Mutating an antibody Fv against a DUF4878 domain-containing protein

The target was a DUF4878 domain-containing protein from the Bacteroidota/Chlorobiota group, possibly just one domain of it. Every structure and outcome here reflects a computer model's view of the interface, and none was measured in a lab.

Target sequence: MKYMFLLLLLIAGCELIRIGPNSSGVIILSRETSIGSVYLFKAELDSNNSHAAVQILAKSDGTKYLARERYEMQSEMERLGRILANRTISLYRTDTLQNDSHRIILEFDYLKTYIFTTKKIDNQWYIVDIQNDKQ

Starting design: VH: QVQLQQPGSELVRPGASVKLSCKASGYDFDDFDFHWVKQRPGQGLEWIGNIYLSSGDTNYNEKFKRKATLTVDTSSNTAYMELSSLTSEDSAVYFCTVGRPVYWGQGTSVTVSS VL: DVVMTQTPLSLPVSLGDQASISCRSSQSLVDKYFPANLHWYLQKPGQSPKLLIYKVSNRFSGVPDRFSGSGSGTDFTLKISRVEAEDLGVYFCSQVTYEPFTFGGGTKLEIK

This is the structural model for those sequences.
Amino acid sequence: MKYMFLLLLLIAGCELIRIGPNSSGVIILSRETSIGSVYLFKAELDSNNSHAAVQILAKSDGTKYLARERYEMQSEMERLGRILANRTISLYRTDTLQNDSHRIILEFDYLKTYIFTTKKIDNQWYIVDIQNDKQ
Amino acid sequence: QVQLQQPGSELVRPGASVKLSCKASGYDFDDFDFHWVKQRPGQGLEWIGNIYLSSGDTNYNEKFKRKATLTVDTSSNTAYMELSSLTSEDSAVYFCTVGRPVYWGQGTSVTVSS
Amino acid sequence: DVVMTQTPLSLPVSLGDQASISCRSSQSLVDKYFPANLHWYLQKPGQSPKLLIYKVSNRFSGVPDRFSGSGSGTDFTLKISRVEAEDLGVYFCSQVTYEPFTFGGGTKLEIK
Repeated sequence: MKYMFLLLLLIAGCELIRIGPNSSGVIILSRETSIGSVYLFKAELDSNNSHAAVQILAKSDGTKYLARERYEMQSEMERLGRILANRTISLYRTDTLQNDSHRIILEFDYLKTYIFTTKKIDNQWYIVDIQNDKQ
Repeated sequence: QVQLQQPGSELVRPGASVKLSCKASGYDFDDFDFHWVKQRPGQGLEWIGNIYLSSGDTNYNEKFKRKATLTVDTSSNTAYMELSSLTSEDSAVYFCTVGRPVYWGQGTSVTVSS
Repeated sequence: DVVMTQTPLSLPVSLGDQASISCRSSQSLVDKYFPANLHWYLQKPGQSPKLLIYKVSNRFSGVPDRFSGSGSGTDFTLKISRVEAEDLGVYFCSQVTYEPFTFGGGTKLEIK
């Protein structure tokens, strides 16, 4: 355990990690996994880094956004950051939709549920949809 | 930590109305919902309805639709429930809650007596 | 309305016993994203209910791991592996899948 953690830091540099809720293990903040891409997105919102947050997004058809499109989305990322930044993820689930598509369901502060649809594009995971579950 | 402040008790006469308050603190989401729950002595819990802080949208249990009116003051994070045409059947503890529900106020004891 | 039926109504125990409380719904509570929106509360005398377990099996903050929830569809169970004095009170289940939201009638956990 200790050497494995140290080895990951040395090989990949200093990767960000988080402890998942309710003993769900360690989550590496990266686009290498679907849950990791969503946790990375949350971490960028926590840092008020709308530019980096938008880079994790892609279109619902699995294509990447143009630079102009990403620029136009920054105000929405700032709005979402005002809602979600620094909230605790109290629960998550990962549901497989298709081979390269996962639904990541996050609960914030035991009160609010957001649903993130992710797709694997060029061997990396992107967020293609974000829904607030009012029910 | 979310906290919900309710007055402890209200004594009212039959046929009158009462307006109960619930002030939330320690909660800063863009929107959330207040719920109201009735508990009579020795009886179960009954959901009255909910109201969303930001929109004022309401959902009522049909049983209470002519009894209760839910409102909210967004600027003070305060929800209100007005109970009308009070009878002895309305004597109960009324809880406000946040979420479905996650946090509970301590309840307001309403006593309807002639 | 979805009727929530709890059994037993009264559950006398000795401290250290395992306790099991059942909640049945009159219709399926399958949720689209999580296990059913089925929650468990403890109400101690003179207090408001407190959330214990939400969405069938998830412990709320600060709830000891001796509490566990399980079930699906229409049948749900709350278990306490070793009852302590602080666990005494009335337990309620609730469903919030269908309006009006409804509660079980309660189970009083008390000393034999």

Residues are numbered sequentially along each chain, not by an antibody scheme. Binder residues are marked heavy or light.

In the starting design, heavy CDR-H1 lay over target Ile83, Arg87 and the stretch from Phe108 to Lys112, with heavy Asp28 forming a salt bridge to Arg87. Heavy CDR-H3 reached target Tyr110, Leu111 and Gln135. Light Tyr33 and Phe34, in CDR-L1, rested on target strands around Leu91, Arg93 and Ile105. Nearby, light Tyr54 and Lys55 engaged target Glu107, while light Phe60 and Ser61 met target Tyr110. Each candidate was made from the best design so far, called the parent, and compared with it.

Candidate 1. Light Y33D replaced a tyrosine that lay against target Arg103, Ile105, Ile115 and Asp133 and made a backbone hydrogen bond to Arg93. This variant was predicted to bind less tightly than the parent and was not kept. The model could not place it reliably. A short, charged aspartate probably could not cover the isoleucines as the ring had.

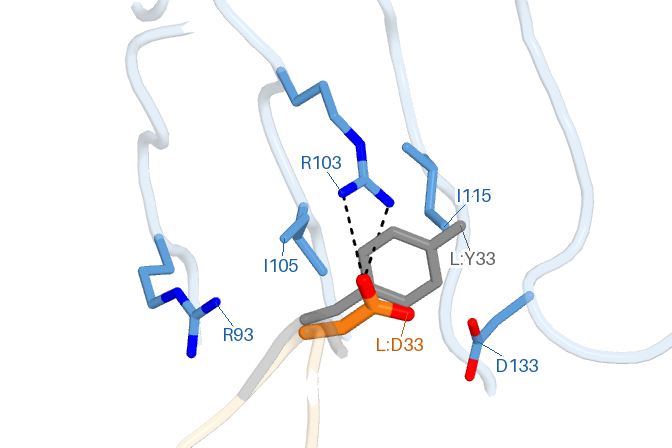
Light Y33D beside target Arg93, Arg103, Ile105, Ile115 and Asp133, with the old side chain gray, the new one orange and target residues blue. Here and below, any dashes link polar atoms that lie close in one sampled model; the text counts only contacts that most of the models share.

Candidate 2. Heavy D30T changed a CDR-H1 aspartate that touched target Ile83. According to the prediction, the variant bound worse than the parent, which stayed in place. No dependable pose emerged, and the old contact does not explain the loss.

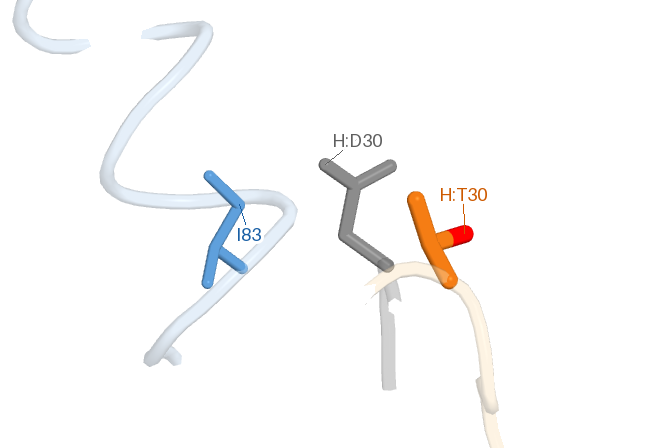
Heavy D30T beside target Ile83.

Candidate 3. Light F34W enlarged a ring that sat on target Leu91, Arg93 and Ile105. With the mutation in place, predicted binding was stronger, and this became the parent. The tryptophan kept those neighbors, extended to target Tyr92, Leu106, Glu107 and Thr113, and hydrogen-bonded to Thr113. Heavy Tyr27 gained a hydrogen bond to target Asp109, though heavy-chain contacts with Ile83, Phe108 and Gln135 were lost. The broader indole probably covered the strands more fully, and it offered a hydrogen-bond donor that phenylalanine lacks.

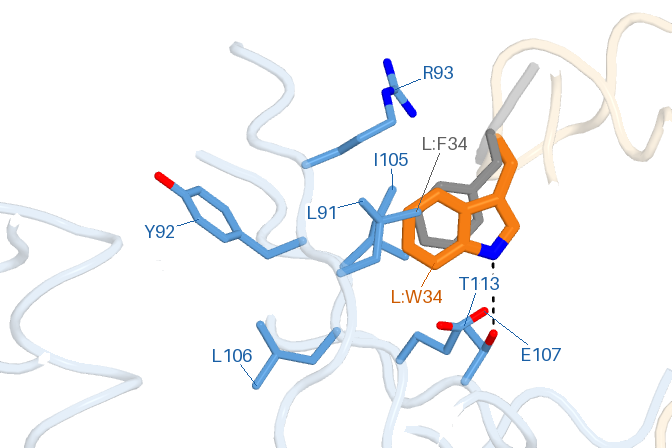
Light F34W among target Leu91, Tyr92, Arg93, Ile105, Leu106, Glu107 and Thr113.

Candidate 4. Light F60Y added a hydroxyl to the CDR-L2 ring resting against target Tyr110. The variant was dropped, with worse predicted binding than the parent. The ring still met Tyr110, and heavy Phe29 regained target Phe108. However, light Tyr54 lost its hydrogen bond to target Glu107, and light Ser61 left Tyr110. The hydroxyl may have unsettled its neighbors without finding a partner of its own.

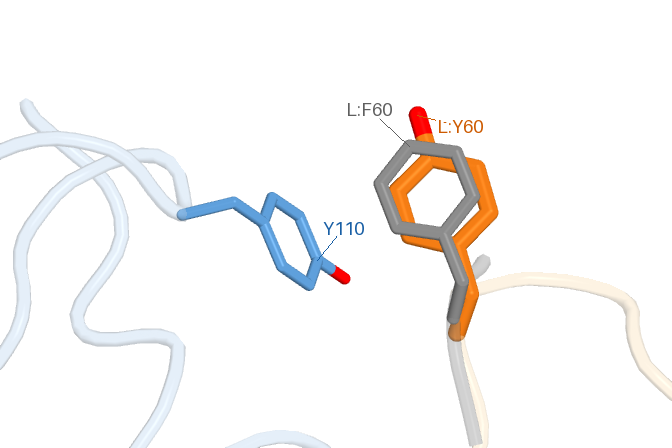
Light F60Y beside target Tyr110.

Candidate 5. This candidate combined heavy Y27V + heavy V102T + light Y33S. Heavy Tyr27 had hydrogen-bonded to target Asp109 and, like heavy Val102, touched Leu111, while light Tyr33 covered the patch around target Ile105 and Ile115. The variant was predicted to bind far less tightly than the parent and was discarded. It had no trustworthy pose. Removing aromatic rings from both chains plausibly cost too much nonpolar contact, but the mutations' effects could not be separated.

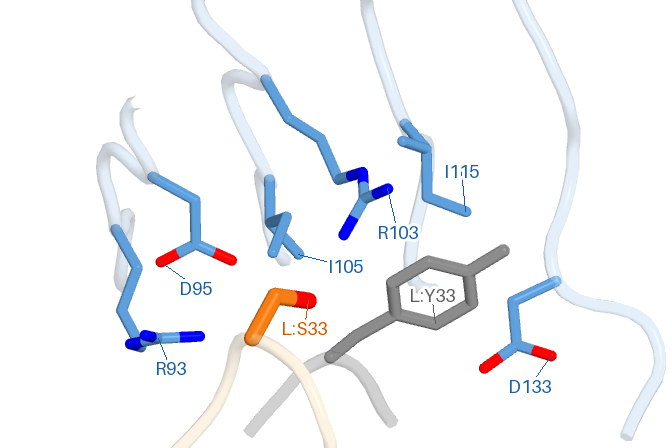
Light Y33S, with the variant laid onto the parent's pose, near target Arg93, Arg103, Ile105, Ile115 and Asp133.

Candidate 6. The mutations were heavy Y27P + heavy D31N + heavy Y52I. Tyr27 had engaged target Asp109 and Leu111, Asp31 had grazed target Lys112, and Tyr52 had brushed target Lys134 and Gln135. The prediction put binding far below the parent's, so none was retained. Pro27 only skimmed target Arg87, Asn31 made a backbone hydrogen bond to Lys112, and Ile52 found no lasting partner. Heavy Val98 reached target Leu111, but the light chain lost interactions with Arg103 and Glu107. Losing the ring at heavy 27 was a plausible cause, though it was not tested alone.

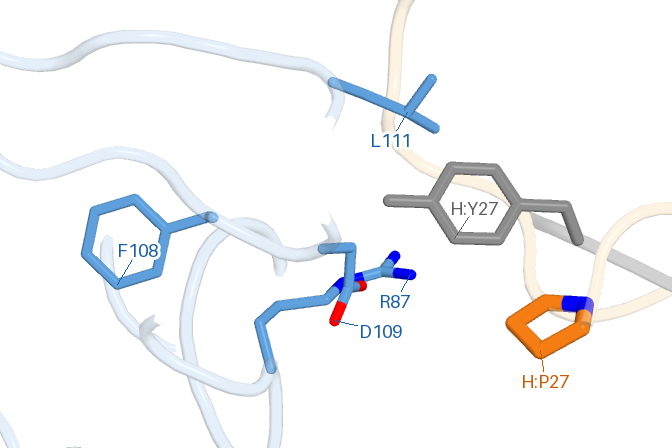
Heavy Y27P near target Arg87, Phe108, Asp109 and Leu111.

Candidate 7. Heavy G99L + light Y33D + light F60Y altered a CDR-H3 glycine just within reach of target Leu111, the tyrosine over target Ile105 and Ile115, and the phenylalanine against target Tyr110. With these in place, modelled binding was far weaker, and the parent stood. The model settled on no reliable arrangement. Both light mutations had already been unfavorable singly, so the leucine's own effect remained unknown.

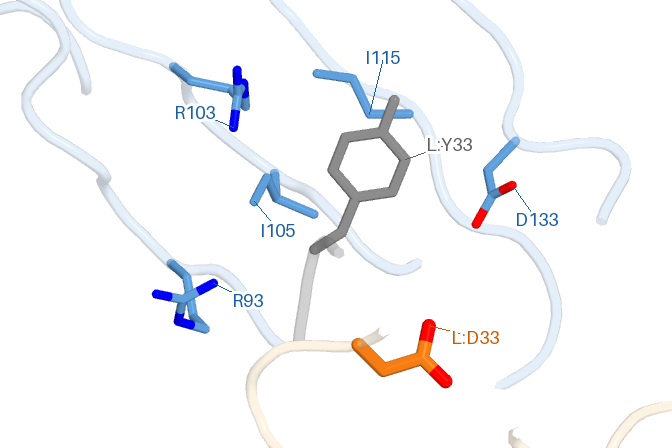
Light Y33D, with the variant laid onto the parent's pose, near target Arg93, Arg103, Ile105, Ile115 and Asp133.

Candidate 8. Heavy G99Y + light R59L + light F60I changed the same glycine near target Leu111, an arginine that brushed target Asn22, and the ring on target Tyr110. The variant was set aside, as it was expected to bind far worse than the parent. Its placement was uncertain. A bulky residue at heavy 99 may have crowded the loop, or isoleucine may have fitted Tyr110 poorly, but neither idea was isolated.

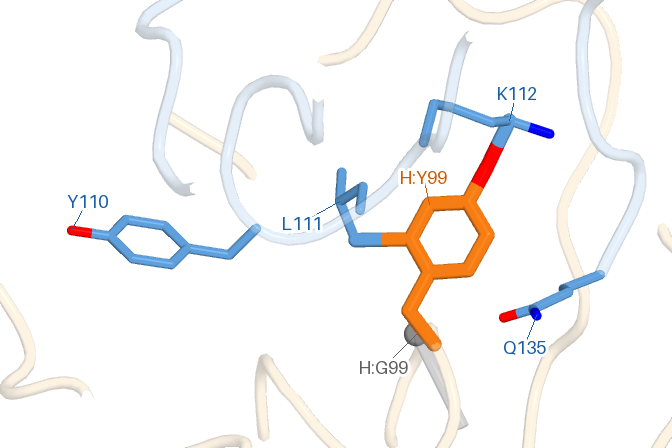
Heavy G99Y near target Tyr110, Leu111, Lys112 and Gln135.

Candidate 9. Light W34F + light T97L + light E99S reverted the tryptophan spanning target Leu91, Arg93, Ile105 and Thr113, and changed two CDR-L3 residues that had no regular contact with the target. This variant was predicted to bind far less tightly than the parent and was not carried forward. No credible pose was found. Giving up the indole probably contributed, given candidate 3, although the CDR-L3 mutations may have acted indirectly.

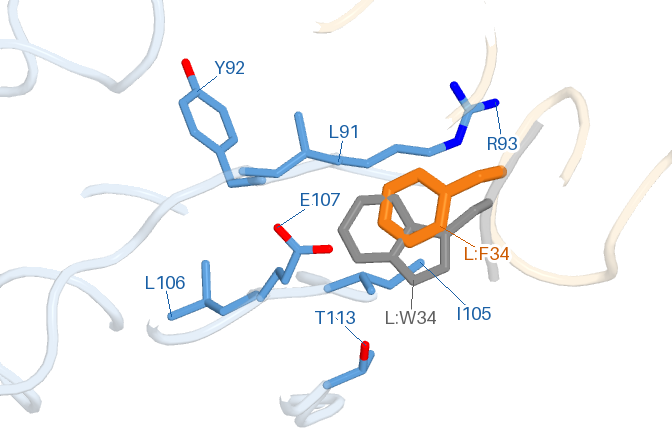
Light W34F among target Leu91, Tyr92, Arg93, Ile105, Leu106, Glu107 and Thr113.

Candidate 10. Heavy F32V shrank a CDR-H1 residue that had no consistent target contact. According to the prediction, the variant bound better, and it became the parent. The valine nestled against target Leu111 and Lys112. Heavy Tyr27 also reached Lys112, and heavy Asp28 gained a salt bridge and a backbone hydrogen bond to it, while light Trp34 lost contact with target Tyr92 and Thr113. The smaller nonpolar side chain probably let the loop settle closer to the target.

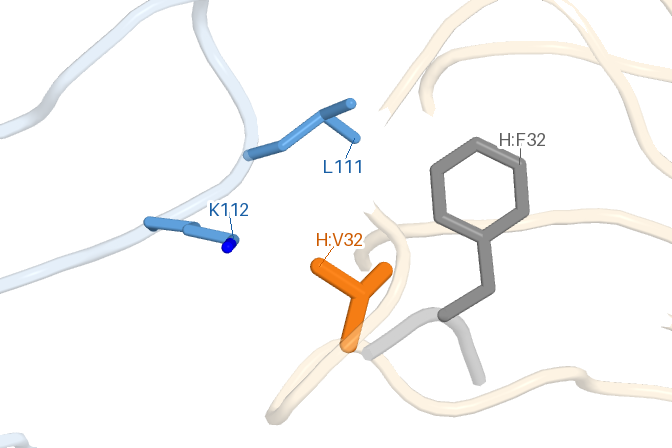
Heavy F32V beside target Leu111 and Lys112.

Candidate 11. Heavy Y103F removed the hydroxyl from a CDR-H3 ring lying on target Leu111. With this mutation, predicted binding was about the same, and the parent was retained. Phenylalanine still met Leu111, suggesting that the hydroxyl was dispensable here. Heavy Asp28 lost its bonds to target Lys112, and heavy Asp31 its hydrogen bond to target Asn132, with no evident penalty.

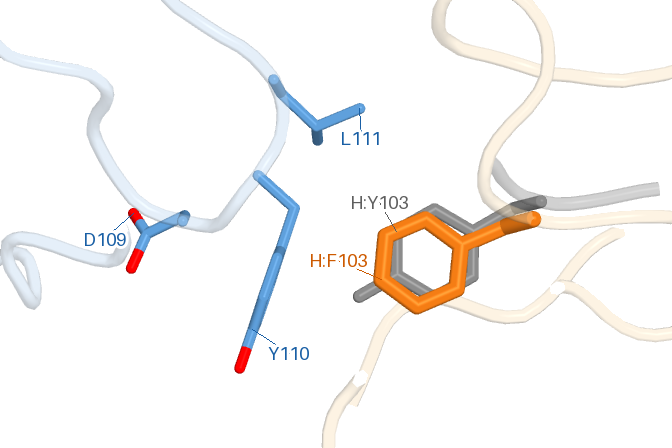
Heavy Y103F near target Asp109, Tyr110 and Leu111.

Candidate 12. Light Y33D + light W34F + light T97L changed both CDR-L1 rings, which together covered target Leu91, Arg93, Arg103, Ile105 and Ile115, plus a threonine with no stable target contact. The variant was dropped, with worse computed binding than the parent. Asp33 kept the backbone hydrogen bond to Arg93 and formed a salt bridge with Arg103. Phe34 merely grazed target Arg93, Asp133 and Gln135, and Leu97 remained unengaged. The new charge pair apparently could not make up for the lost aromatic packing.

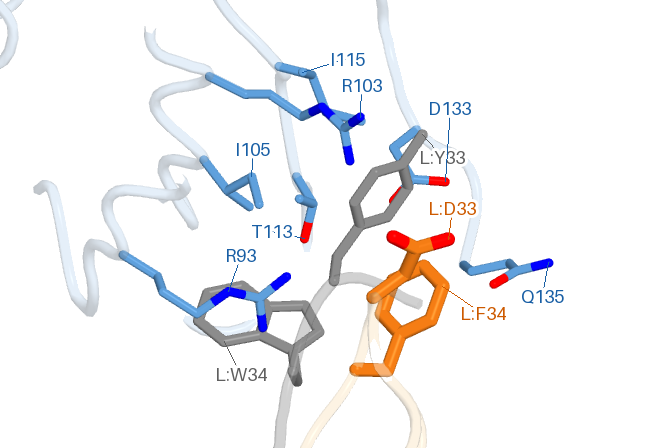
Light Y33D + light W34F near target Arg93, Arg103, Ile105, Thr113, Ile115, Asp133 and Gln135.

Candidate 13. Heavy V32T + light P35G + light S61M replaced residues touching target Leu111 and Lys112, Arg93, and Tyr110, respectively. The variant was predicted to bind less tightly than the parent and was not kept. Thr32 only brushed Lys112, Gly35 scarcely reached Arg93, and Met61 stayed on Tyr110. Heavy Val98 and light Trp34 gained contacts, but others were lost, including the salt bridge from heavy Asp28 to target Lys112. Threonine's polarity may have suited Leu111 poorly, and glycine may have loosened CDR-L1, but neither was tested alone.

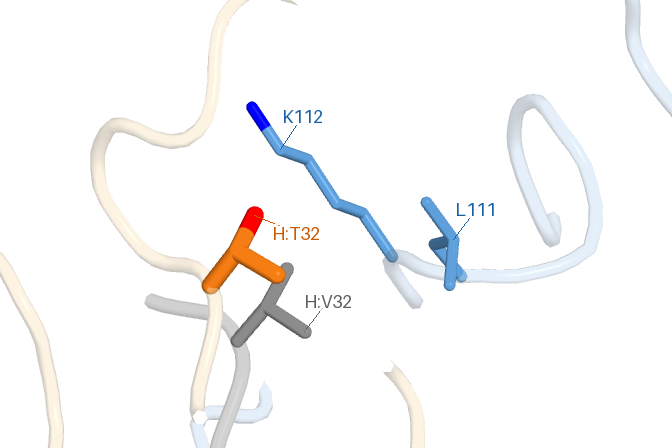
Heavy V32T beside target Leu111 and Lys112.

Candidate 14. The mutations were heavy Y27W + heavy D33Y + heavy P101L. Tyr27 had lain against target Arg87, Asp109, Leu111 and Lys112, hydrogen-bonding to Asp109. Asp33 had grazed target Gln135, and Pro101 had no steady partner. According to the prediction, the variant bound better, and it became the parent. Trp27 kept the tyrosine's neighbors, added target Phe108 and hydrogen-bonded to the backbone of target Ile83. Heavy Tyr33 leaned on target Lys134, while Leu101 stayed unengaged. Heavy Gly26 gained a backbone hydrogen bond to Arg87 and heavy Asp31 a salt bridge to Lys112, though some other contacts with Leu111 and Lys112 lapsed. Wider aromatic coverage was a likely reason, but no single mutation could be credited.

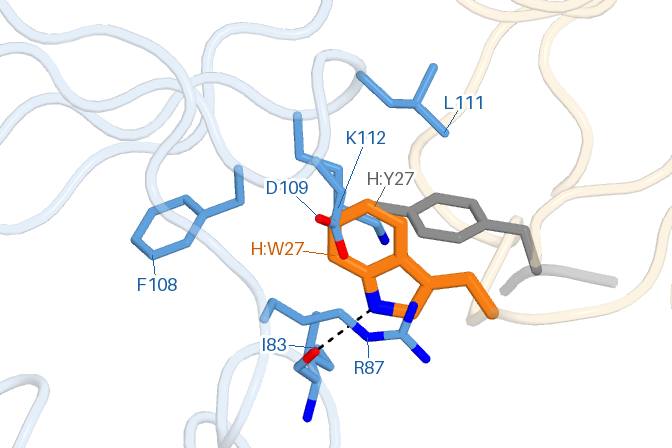
Heavy Y27W among target Ile83, Arg87, Phe108, Asp109, Leu111 and Lys112.

Candidate 15. Light N37S shortened a CDR-L1 residue with no persistent target contact. With it in place, predicted binding was about the same, so the parent was retained. Serine did not engage the target either, which probably explains the unchanged result.

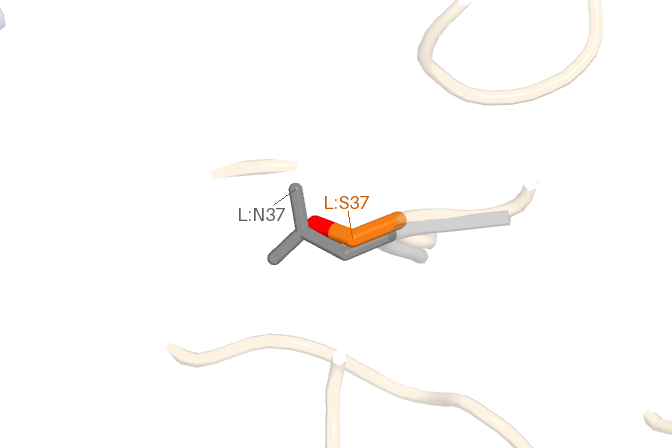
Light N37S, with no target residue close enough to be drawn.

The best design overall was candidate 14, carrying light F34W and heavy Y27W + F32V + D33Y + P101L. It was predicted to bind far better than the starting design, and its interface was modelled with confidence.

Final design: VH: QVQLQQPGSELVRPGASVKLSCKASGWDFDDVYFHWVKQRPGQGLEWIGNIYLSSGDTNYNEKFKRKATLTVDTSSNTAYMELSSLTSEDSAVYFCTVGRLVYWGQGTSVTVSS VL: DVVMTQTPLSLPVSLGDQASISCRSSQSLVDKYWPANLHWYLQKPGQSPKLLIYKVSNRFSGVPDRFSGSGSGTDFTLKISRVEAEDLGVYFCSQVTYEPFTFGGGTKLEIK

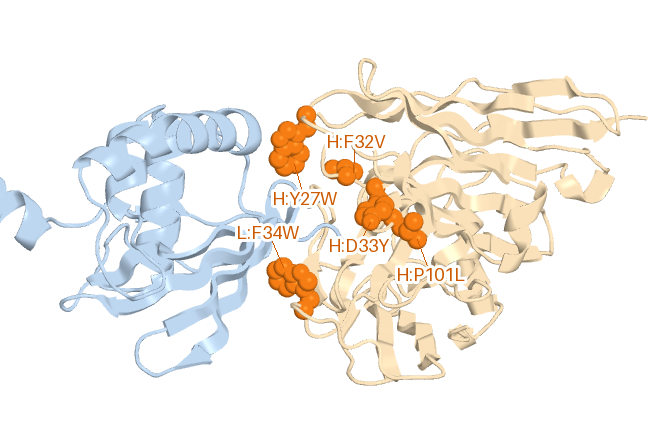
The whole final complex, with the target pale blue, the binder pale orange and side chains that differ from the start as orange spheres.

The predictions favored large aromatic side chains on two target patches. On the strands around Leu91, Arg93, Ile105 and Ile115, they preferred tyrosine at light 33 and tryptophan at light 34. Around Arg87 and Phe108 to Lys112, they favored a compact, nonpolar valine at heavy 32. The best design also had tryptophan at heavy 27 and tyrosine at heavy 33, the latter against target Lys134, though these were supported only as part of a group. Between the patches, phenylalanine at light 60 suited target Tyr110. Polar partners completed the modelled interface, with heavy Asp28 and Asp31 facing target Lys112, and light Tyr54 and Lys55 facing target Glu107.

The predictions argued against trading the CDR-L1 rings for smaller residues, even for a salt bridge, and against tyrosine at light 60 or threonine at heavy 30. Shrinking heavy 27 and enlarging heavy Gly99 appeared only in combinations that fared poorly, so they warrant caution. Phenylalanine at heavy 103 and serine at light 37 were tolerated but brought no predicted gain.